Client: The target is a NifU C-terminal domain-containing protein from the NIF system of iron-sulfur cluster assembly. Where does this minibinder sit on it?

Target sequence: MKEDVIKALEGIRPHLQRDGGDVELVAIEGDVVKVRLKGACGGCPMSQLTLKNGIERHVKAQVKGVRSVEAV

Starting binder: SSPEERRKARRLRREGMAAIRKAEEAVDAEEPDERLEEIIKEGERIIEEHADVSDYDRRDFKMQIRFQLIFARIEVAEKQAKANQ

Here is the predicted structure of the unmutated complex.
Amino acid sequence: MKEDVIKALEGIRPHLQRDGGDVELVAIEGDVVKVRLKGACGGCPMSQLTLKNGIERHVKAQVKGVRSVEAV
Amino acid sequence: SSPEERRKARRLRREGMAAIRKAEEAVDAEEPDERLEEIIKEGERIIEEHADVSDYDRRDFKMQIRFQLIFARIEVAEKQAKANQ
């Protein structure tokens, strides 16, 4: 699971970095993936929610067993 | 704020909500790359047309648009990677 989660997040990172942000894997706790949104991604509540939901959808589509992605 | 600024804010909200919806729906429907690229360009144009809008709520809204377009870009990139296999 962890290697697949890292691979899924690596597909997102270049796009975030283009906009001045980034995402970092913090932990996997059971079926919940914890990430940290960095730079431009970490500032605004509504845009954080949009980004968290999109990351969650992407990770769940690529990694079996993930129930949710949470930003920390 | 001036009447002109209020007009810009209303236009950003209208156009931005449409762009967000189009991008979400196009990714969900697995639309062709050409269509996704058109939607991405339109969203970028909207953001650029409102570059001078700097209040917190509108900056946050422009970032919402930008982040929604990321997932359209990822879909295009994944389709192109499969085509190159």
């Amino acid at each position: 699971m962890k290697e697949d989660v890292i691979k899924a997040l690596e597909g997102i990172r270049p796009h975030l970095q283009r906009d001045g942000g980034d995402v970092e894997l913090v932990a996997i706790e059971g079926d919940v993936v914890k990430v940290r949104l960095k730079g431009a991604c970490g500032g605004c509540p509504m845009s954080q929610l949009t980004l968290k939901n999109g990351i969650e959808r992407h990770v769940k589509a690529q990694v079996k067993g993930v129930r949710s992605v949470e930003a920390v | 704020s001036s009447p002109e600024e209020r007009r810009k804010a209303r236009r950003l909200r209208r156009e931005g909500m449409a762009a967000i919806r189009k991008a979400e729906e196009a990714v969900d429907a697995e639309e062709p790359d050409e269509r996704l690229e058109e939607i991405i360009k339109e969203g970028e144009r909207i953001i650029e047309e409102h570059a001078d809008v700097s209040d917190y709520d509108r900056r946050d809204f422009k970032m919402q648009i930008r982040f929604q377009l990321i997932f359209a870009r990822i879909e295009v990139a994944e389709k192109q990677a499969k085509a190159n296999q």

Consultant: The site includes the target's A40 to C44 loop, the adjoining M46, S47 and T50, and a nonpolar patch of I12, L16, L51 and I55, bordered by H15, D19 and R57. The binder covers it mainly with helix 3. Every structure and binding change discussed here is a computational prediction, with no measurement behind it. Each mutant is compared with the parent sequence, meaning the best design so far.

Client: What does F67->R + I74->L do to the binder?

Consultant: It scores far below the parent sequence. Binder F67 originally rests against target C41, S47 and L51, and I74 against target I12 and H15. The mutant cannot be placed reliably. A charge beside the nonpolar patch is a plausible cause, though the leucine may contribute.

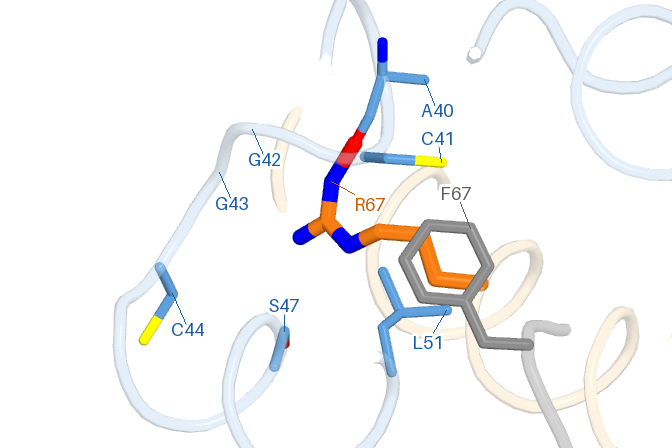
F67->R near target C41, S47 and L51, with the old side chain gray, the new one orange and target residues blue. These views use one predicted model apiece and draw its polar contacts as dashes; only those that persist from model to model count as bonds in the text.

Client: And F67->N + F71->L?

Consultant: That is predicted to be damaging. N67 hydrogen-bonds to the target's S47 backbone and keeps L51, but leaves C41. L71 still meets target L51 and G54, trading I55 for T50. Two smaller side chains probably cover this surface less well than two rings.

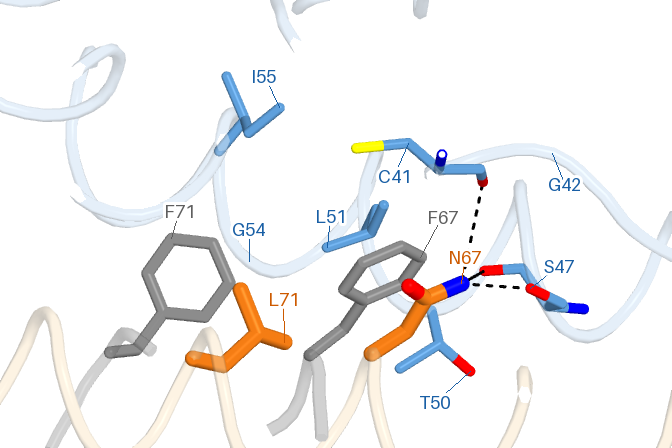
F67->N + F71->L with target C41, S47, T50, L51, G54 and I55.

Client: How about D60->I + M63->L?

Consultant: By the model, it is much less likely to bind. Binder D60 lies against target C44 and M46, accepting hydrogen bonds from the M46 and S47 backbone and from the S47 side chain. Binder M63 only grazes the target. No dependable complex emerges, perhaps because isoleucine cannot make those bonds.

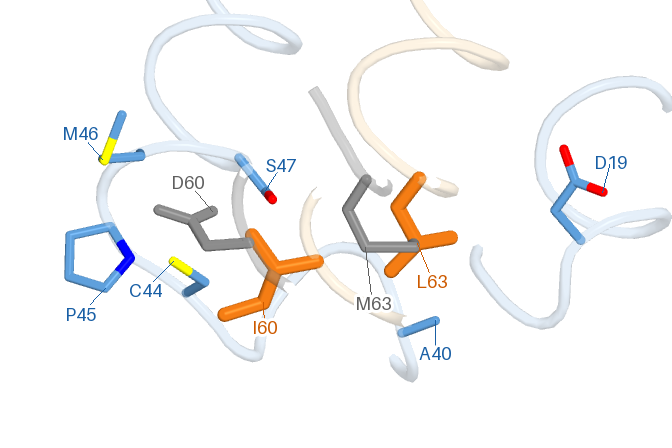
D60->I + M63->L beside target A40, C44, M46 and S47.

Client: What happens with Y56->A + D60->F?

Consultant: It scores far below the parent sequence, with no trustworthy placement. Binder Y56 only brushes target G43, C44 and P45, so losing the aspartate's hydrogen bonds seems the likelier cause, though the two effects are not separated.

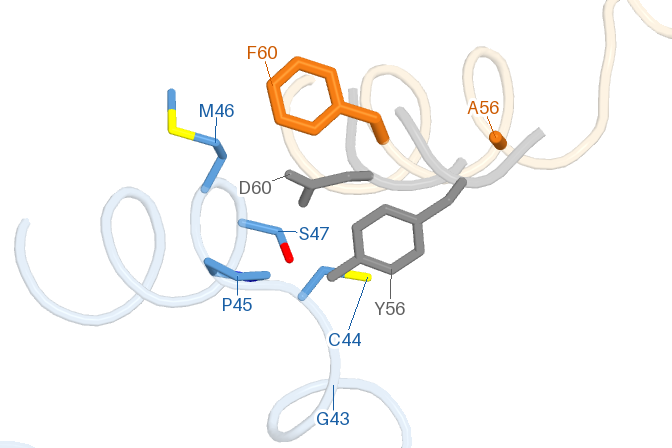
Y56->A + D60->F overlaid on the earlier design's pose, with target G43 through S47.

Client: And R66->K + F67->Y?

Consultant: This pair is predicted to be advantageous, and both substitutions enter the parent sequence. Y67 keeps target S47 and L51 and reaches L16 in place of C41. K66 touches target D19 more lightly than the arginine does. Elsewhere, binder Y56 gains target C44, while binder I70 loses target L16. Tyrosine may suit this partly polar spot by keeping the ring and adding a hydroxyl, but either substitution could be responsible.

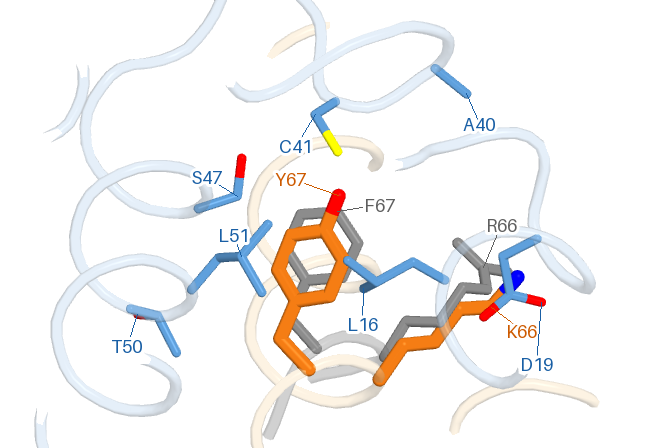
R66->K + F67->Y with target L16, D19, C41, S47 and L51.

Client: What about I20->E + Q64->A?

Consultant: The prediction is strongly damaging. Binder position 20 has no lasting target contact as either residue. Shortening Q64 to alanine keeps target S47 and exchanges M46 for T50. Uncovering the methionine may cost something, but the contacts do not explain so large a drop.

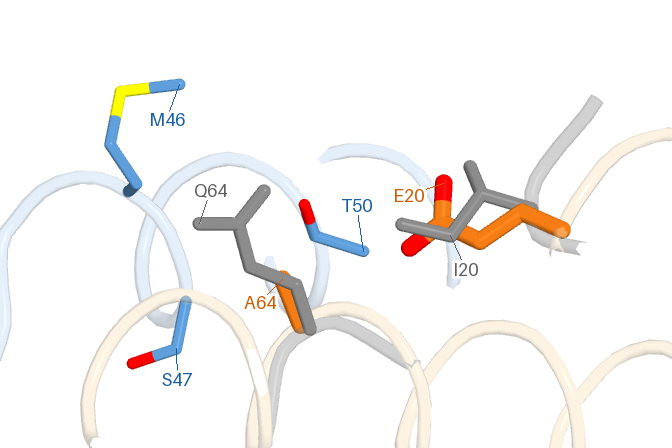
I20->E + Q64->A near target M46, S47 and T50.

Client: And I20->E + A72->S?

Consultant: It scores far above the parent sequence and replaces it. Here E20 touches and hydrogen-bonds to target T50, while binder position 72 stays out of contact. Binder R13 and M17 settle against target M46, and K66 forms a salt bridge with target D19, although binder D28 loses its bridge to target R57. Helix 1 appears to become a second gripping surface. Since E20 also occurs in the previous mutant, its value probably depends on its company.

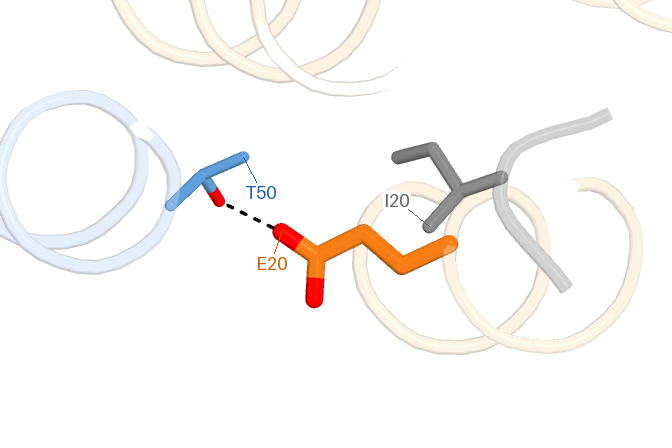
I20->E beside target T50.

Client: How does D60->Q + E75->Q fare?

Consultant: Far below the new parent sequence. Q60 still touches target C44 but loses the hydrogen bonds to M46 and S47. Q75 stays against target R57 without the glutamate's salt bridge. Neutral amides seem poor stand-ins for these carboxylates, at least together.

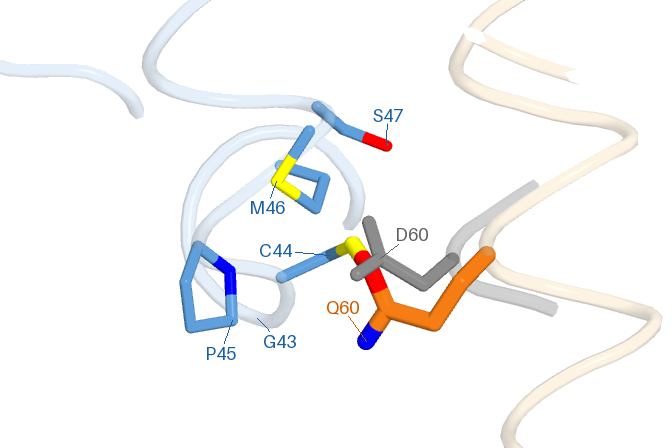
D60->Q with target G43 through S47.

Client: What of D60->W + Q64->L?

Consultant: The model makes it much less likely to bind. W60 leans on target M46 without the aspartate's hydrogen bonds, and L64 leaves target M46 and S47, merely skimming T50. Helix 1 also loses its M46 contacts and its bond to T50 on the target. Added nonpolar bulk apparently cannot replace that fit.

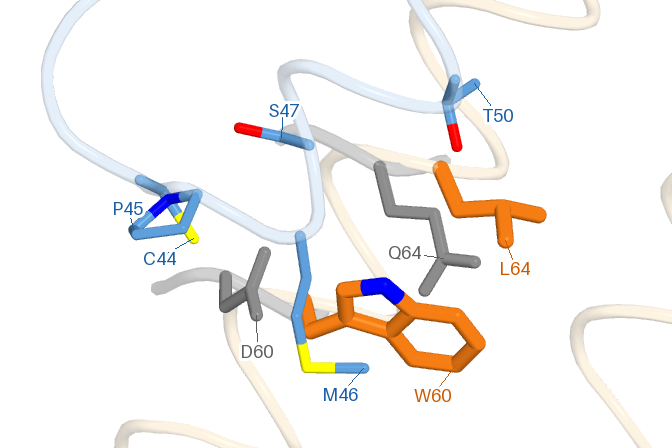
D60->W + Q64->L near target C44, M46, S47 and T50.

Client: And Q64->A + Y67->N?

Consultant: It scores below the parent sequence. A64 retains the glutamine's contacts with target M46 and S47. N67 bonds to the target's S47 backbone and meets T50 and L51, but gives up L16. Binder R13 and M17 also leave target M46. Both N67 mutants fall back, suggesting that a hydrogen bond does not repay the loss of the ring.

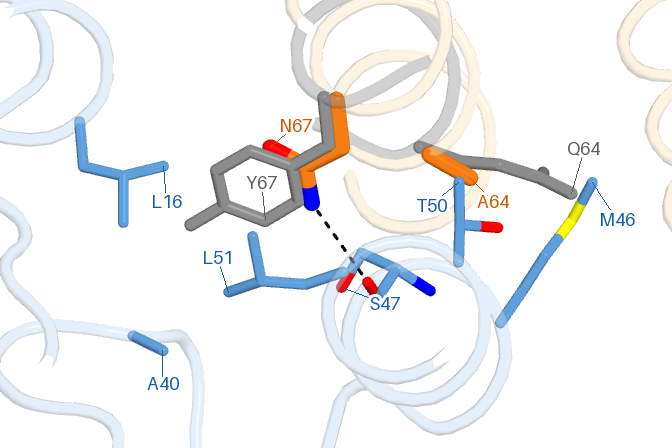
Q64->A + Y67->N with target L16, M46, S47, T50 and L51.

Client: What does Q64->W + K66->V do?

Consultant: It is predicted to be severely damaging. W64 keeps target M46 and S47 and adds a hydrogen bond to T50, but binder E20 loses that threonine and binder M17 loses target M46. V66 touches target D19 with no charge to pair with it. The large indole may be crowding out helix 1.

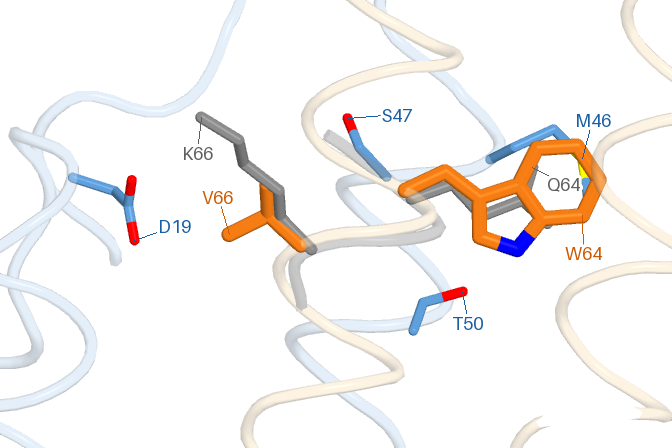
Q64->W + K66->V beside target D19, M46, S47 and T50.

Client: How about D60->M + M63->F?

Consultant: It falls far below the parent sequence, and its position on the target is uncertain. Binder M63 has only glancing contact with target D19 and S47, whereas D60 holds the start of the target helix bearing M46 and S47. Exposed backbone NH groups at a helix start suit a short carboxylate, which methionine presumably cannot imitate.

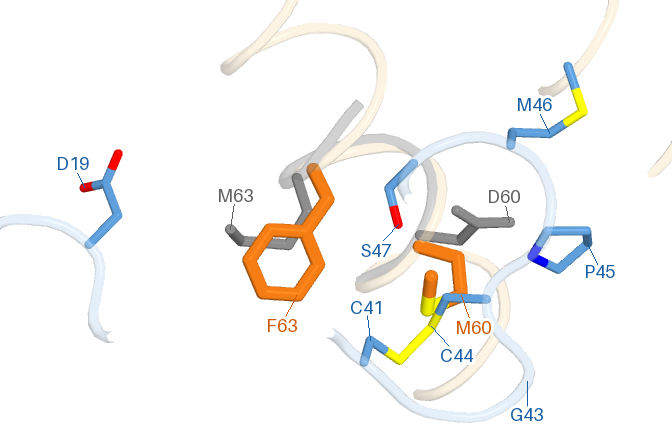
D60->M + M63->F overlaid on the earlier design's pose, with target D19, C44, M46 and S47.

Client: And F61->V + Q64->A?

Consultant: By the model it is more likely to bind, so both are carried forward. F61 has no stable target contact, but V61 meets target M46, and A64 keeps target M46 and S47. Binder E24 gains a salt bridge to target R57. Smaller side chains may let the methionine nestle in. Yet A64 also appears in two lower-scoring mutants, so any benefit from it seems to depend on its neighbors.

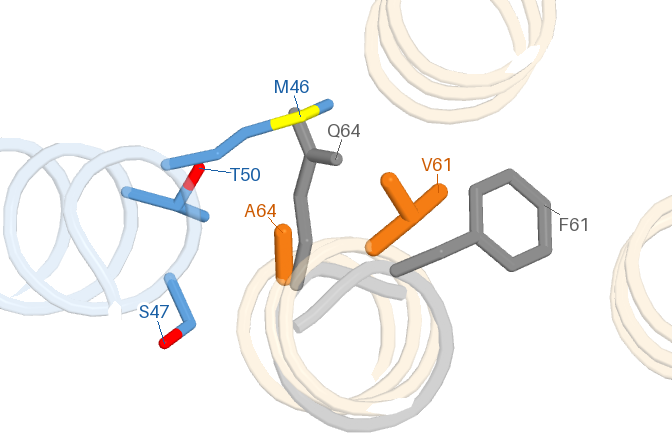
F61->V + Q64->A with target M46, S47 and T50.

Client: What about E49->K + Y56->F?

Consultant: It is predicted to be tolerated, scoring about level, and the parent sequence stays. Binder position 49, on helix 2, is out of contact either way. F56 lacks the tyrosine's hydrogen bond to the target's G43 backbone but touches both G43 and C44, so that bond looks dispensable.

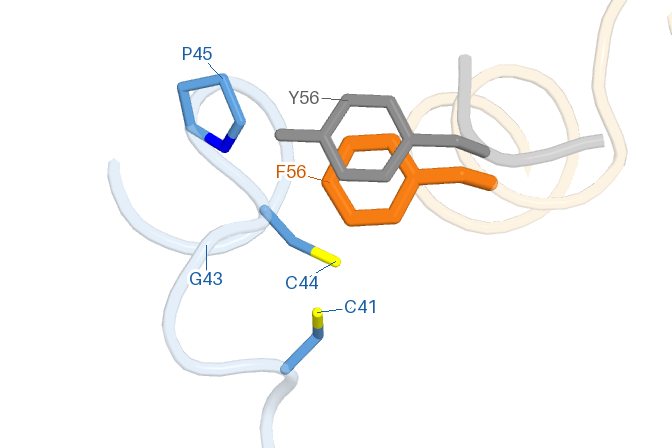
Y56->F near target C41, G43, C44 and P45.

Client: And E24->W + I74->H?

Consultant: This mutant is less likely to bind, by the model. W24 lies against target R57 in place of a salt bridge, which binder D28 takes over. Position 74 shifts from target H15 to I12, and binder K66 loses target D19. The altered charge pairing or a more polar residue at the nonpolar patch could be responsible.

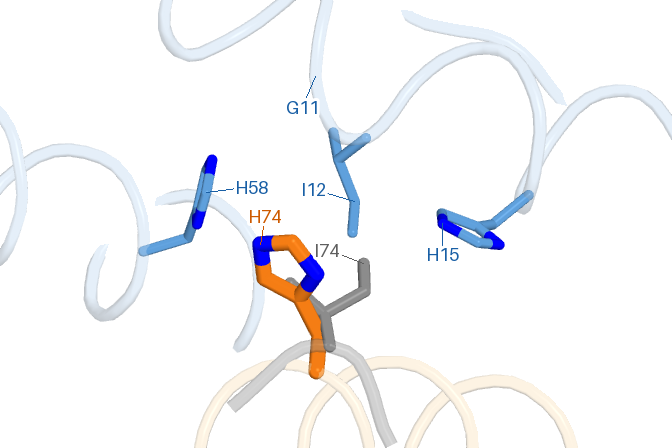
I74->H among target G11, I12, H15 and H58.

Client: How does Y56->D + Y67->W compare?

Consultant: It scores about the same and is not adopted. D56 lets go of target G43. W67 keeps target L16, S47 and L51 and extends to D19 and G21, while binder E24 loses its bridge to target R57. Position 67 seems to have room for a larger ring, though gains and losses may be cancelling.

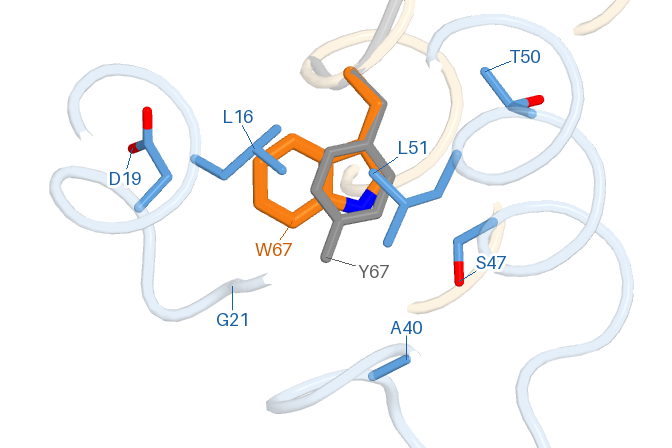
Y67->W with target L16, D19, G21, S47 and L51.

Client: What about D60->W + Y67->S?

Consultant: The pair is predicted to be highly damaging, and no reliable bound arrangement results. It removes both the carboxylate that bonds to target M46 and S47 and the ring covering target L16 and L51, probably two anchors at once.

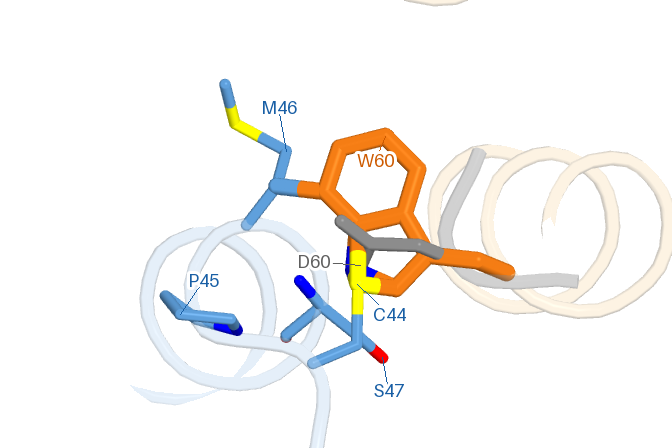
D60->W beside target C44, P45, M46 and S47.

Client: And A64->H + E75->D?

Consultant: It scores far below the parent sequence. D75 preserves the salt bridge to target R57. H64 keeps target M46 and S47 and hydrogen-bonds to T50, while binder E20 loses that threonine and binder M17 loses target M46. This echoes W64, suggesting that a ring here competes with helix 1.

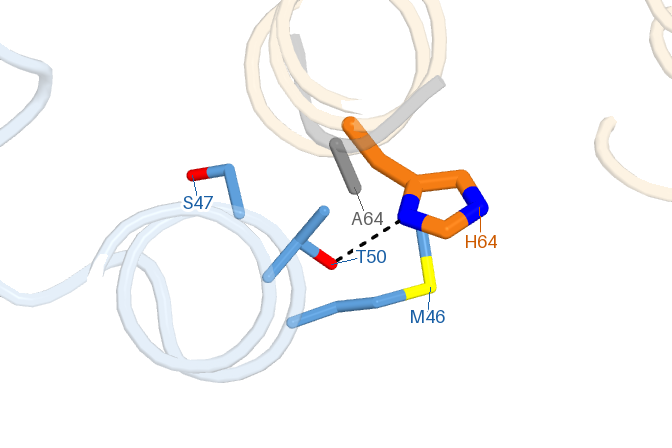
A64->H with target M46, S47 and T50.

Client: What does E75->R + E78->D give?

Consultant: A mutant much less likely to bind, by the model. R75 puts a positive charge against target R57, where the glutamate forms a salt bridge. D78 hydrogen-bonds to target Q62, which binder E78 hardly reaches. Repulsion plausibly outweighs that gain.

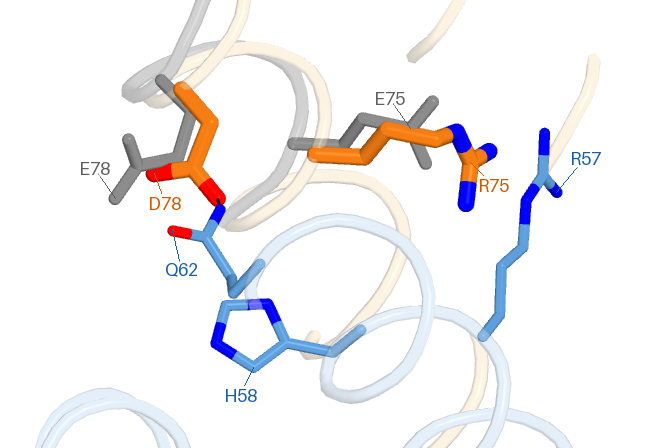
E75->R + E78->D near target R57, H58 and Q62.

Client: Which design ranks highest overall?

Consultant: The one carrying I20->E + F61->V + Q64->A + R66->K + F67->Y + A72->S. It scores far above the start, and its interface is predicted with confidence.

Its sequence: SSPEERRKARRLRREGMAAERKAEEAVDAEEPDERLEEIIKEGERIIEEHADVSDYDRRDVKMAIKYQLIFSRIEVAEKQAKANQ

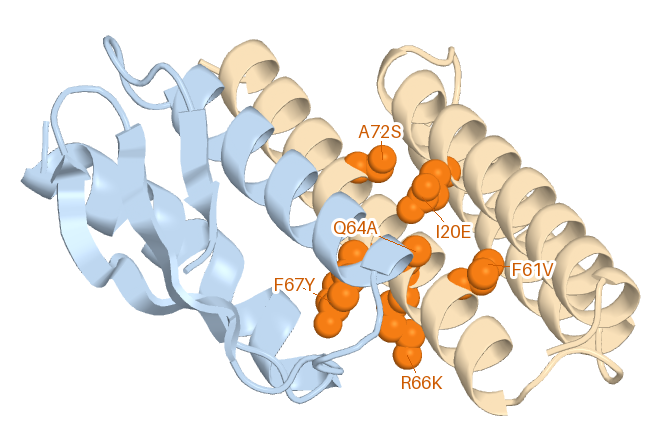
The whole final complex, with the target pale blue, the binder pale orange and side chains that differ from the start as orange spheres.

Client: So what does this target want from a binder?

Consultant: The predictions favor aspartate at binder position 60, hydrogen-bonded to target M46 and S47. Every mutant replacing it scores far lower, though each carries a second substitution. They also favor an aromatic ring at binder 67, over target L16 and L51, with binder F71 on the nonpolar patch and binder I70 and I74 beside target H15.

Around target M46, the preferred arrangement pairs the binder's small V61 and A64 with R13 and M17 from helix 1, whose E20 bonds to target T50. At the edges, charges are complementary: binder K66 faces target D19, and binder E24 and E75 face target R57. Binder positions 49 and 56 look permissive.

Bearing in mind that all substitutions come in pairs, the predictions argue against replacing binder D60, putting a charged or small polar residue at 67, placing a bulky ring at 64, or setting a positive charge at 75.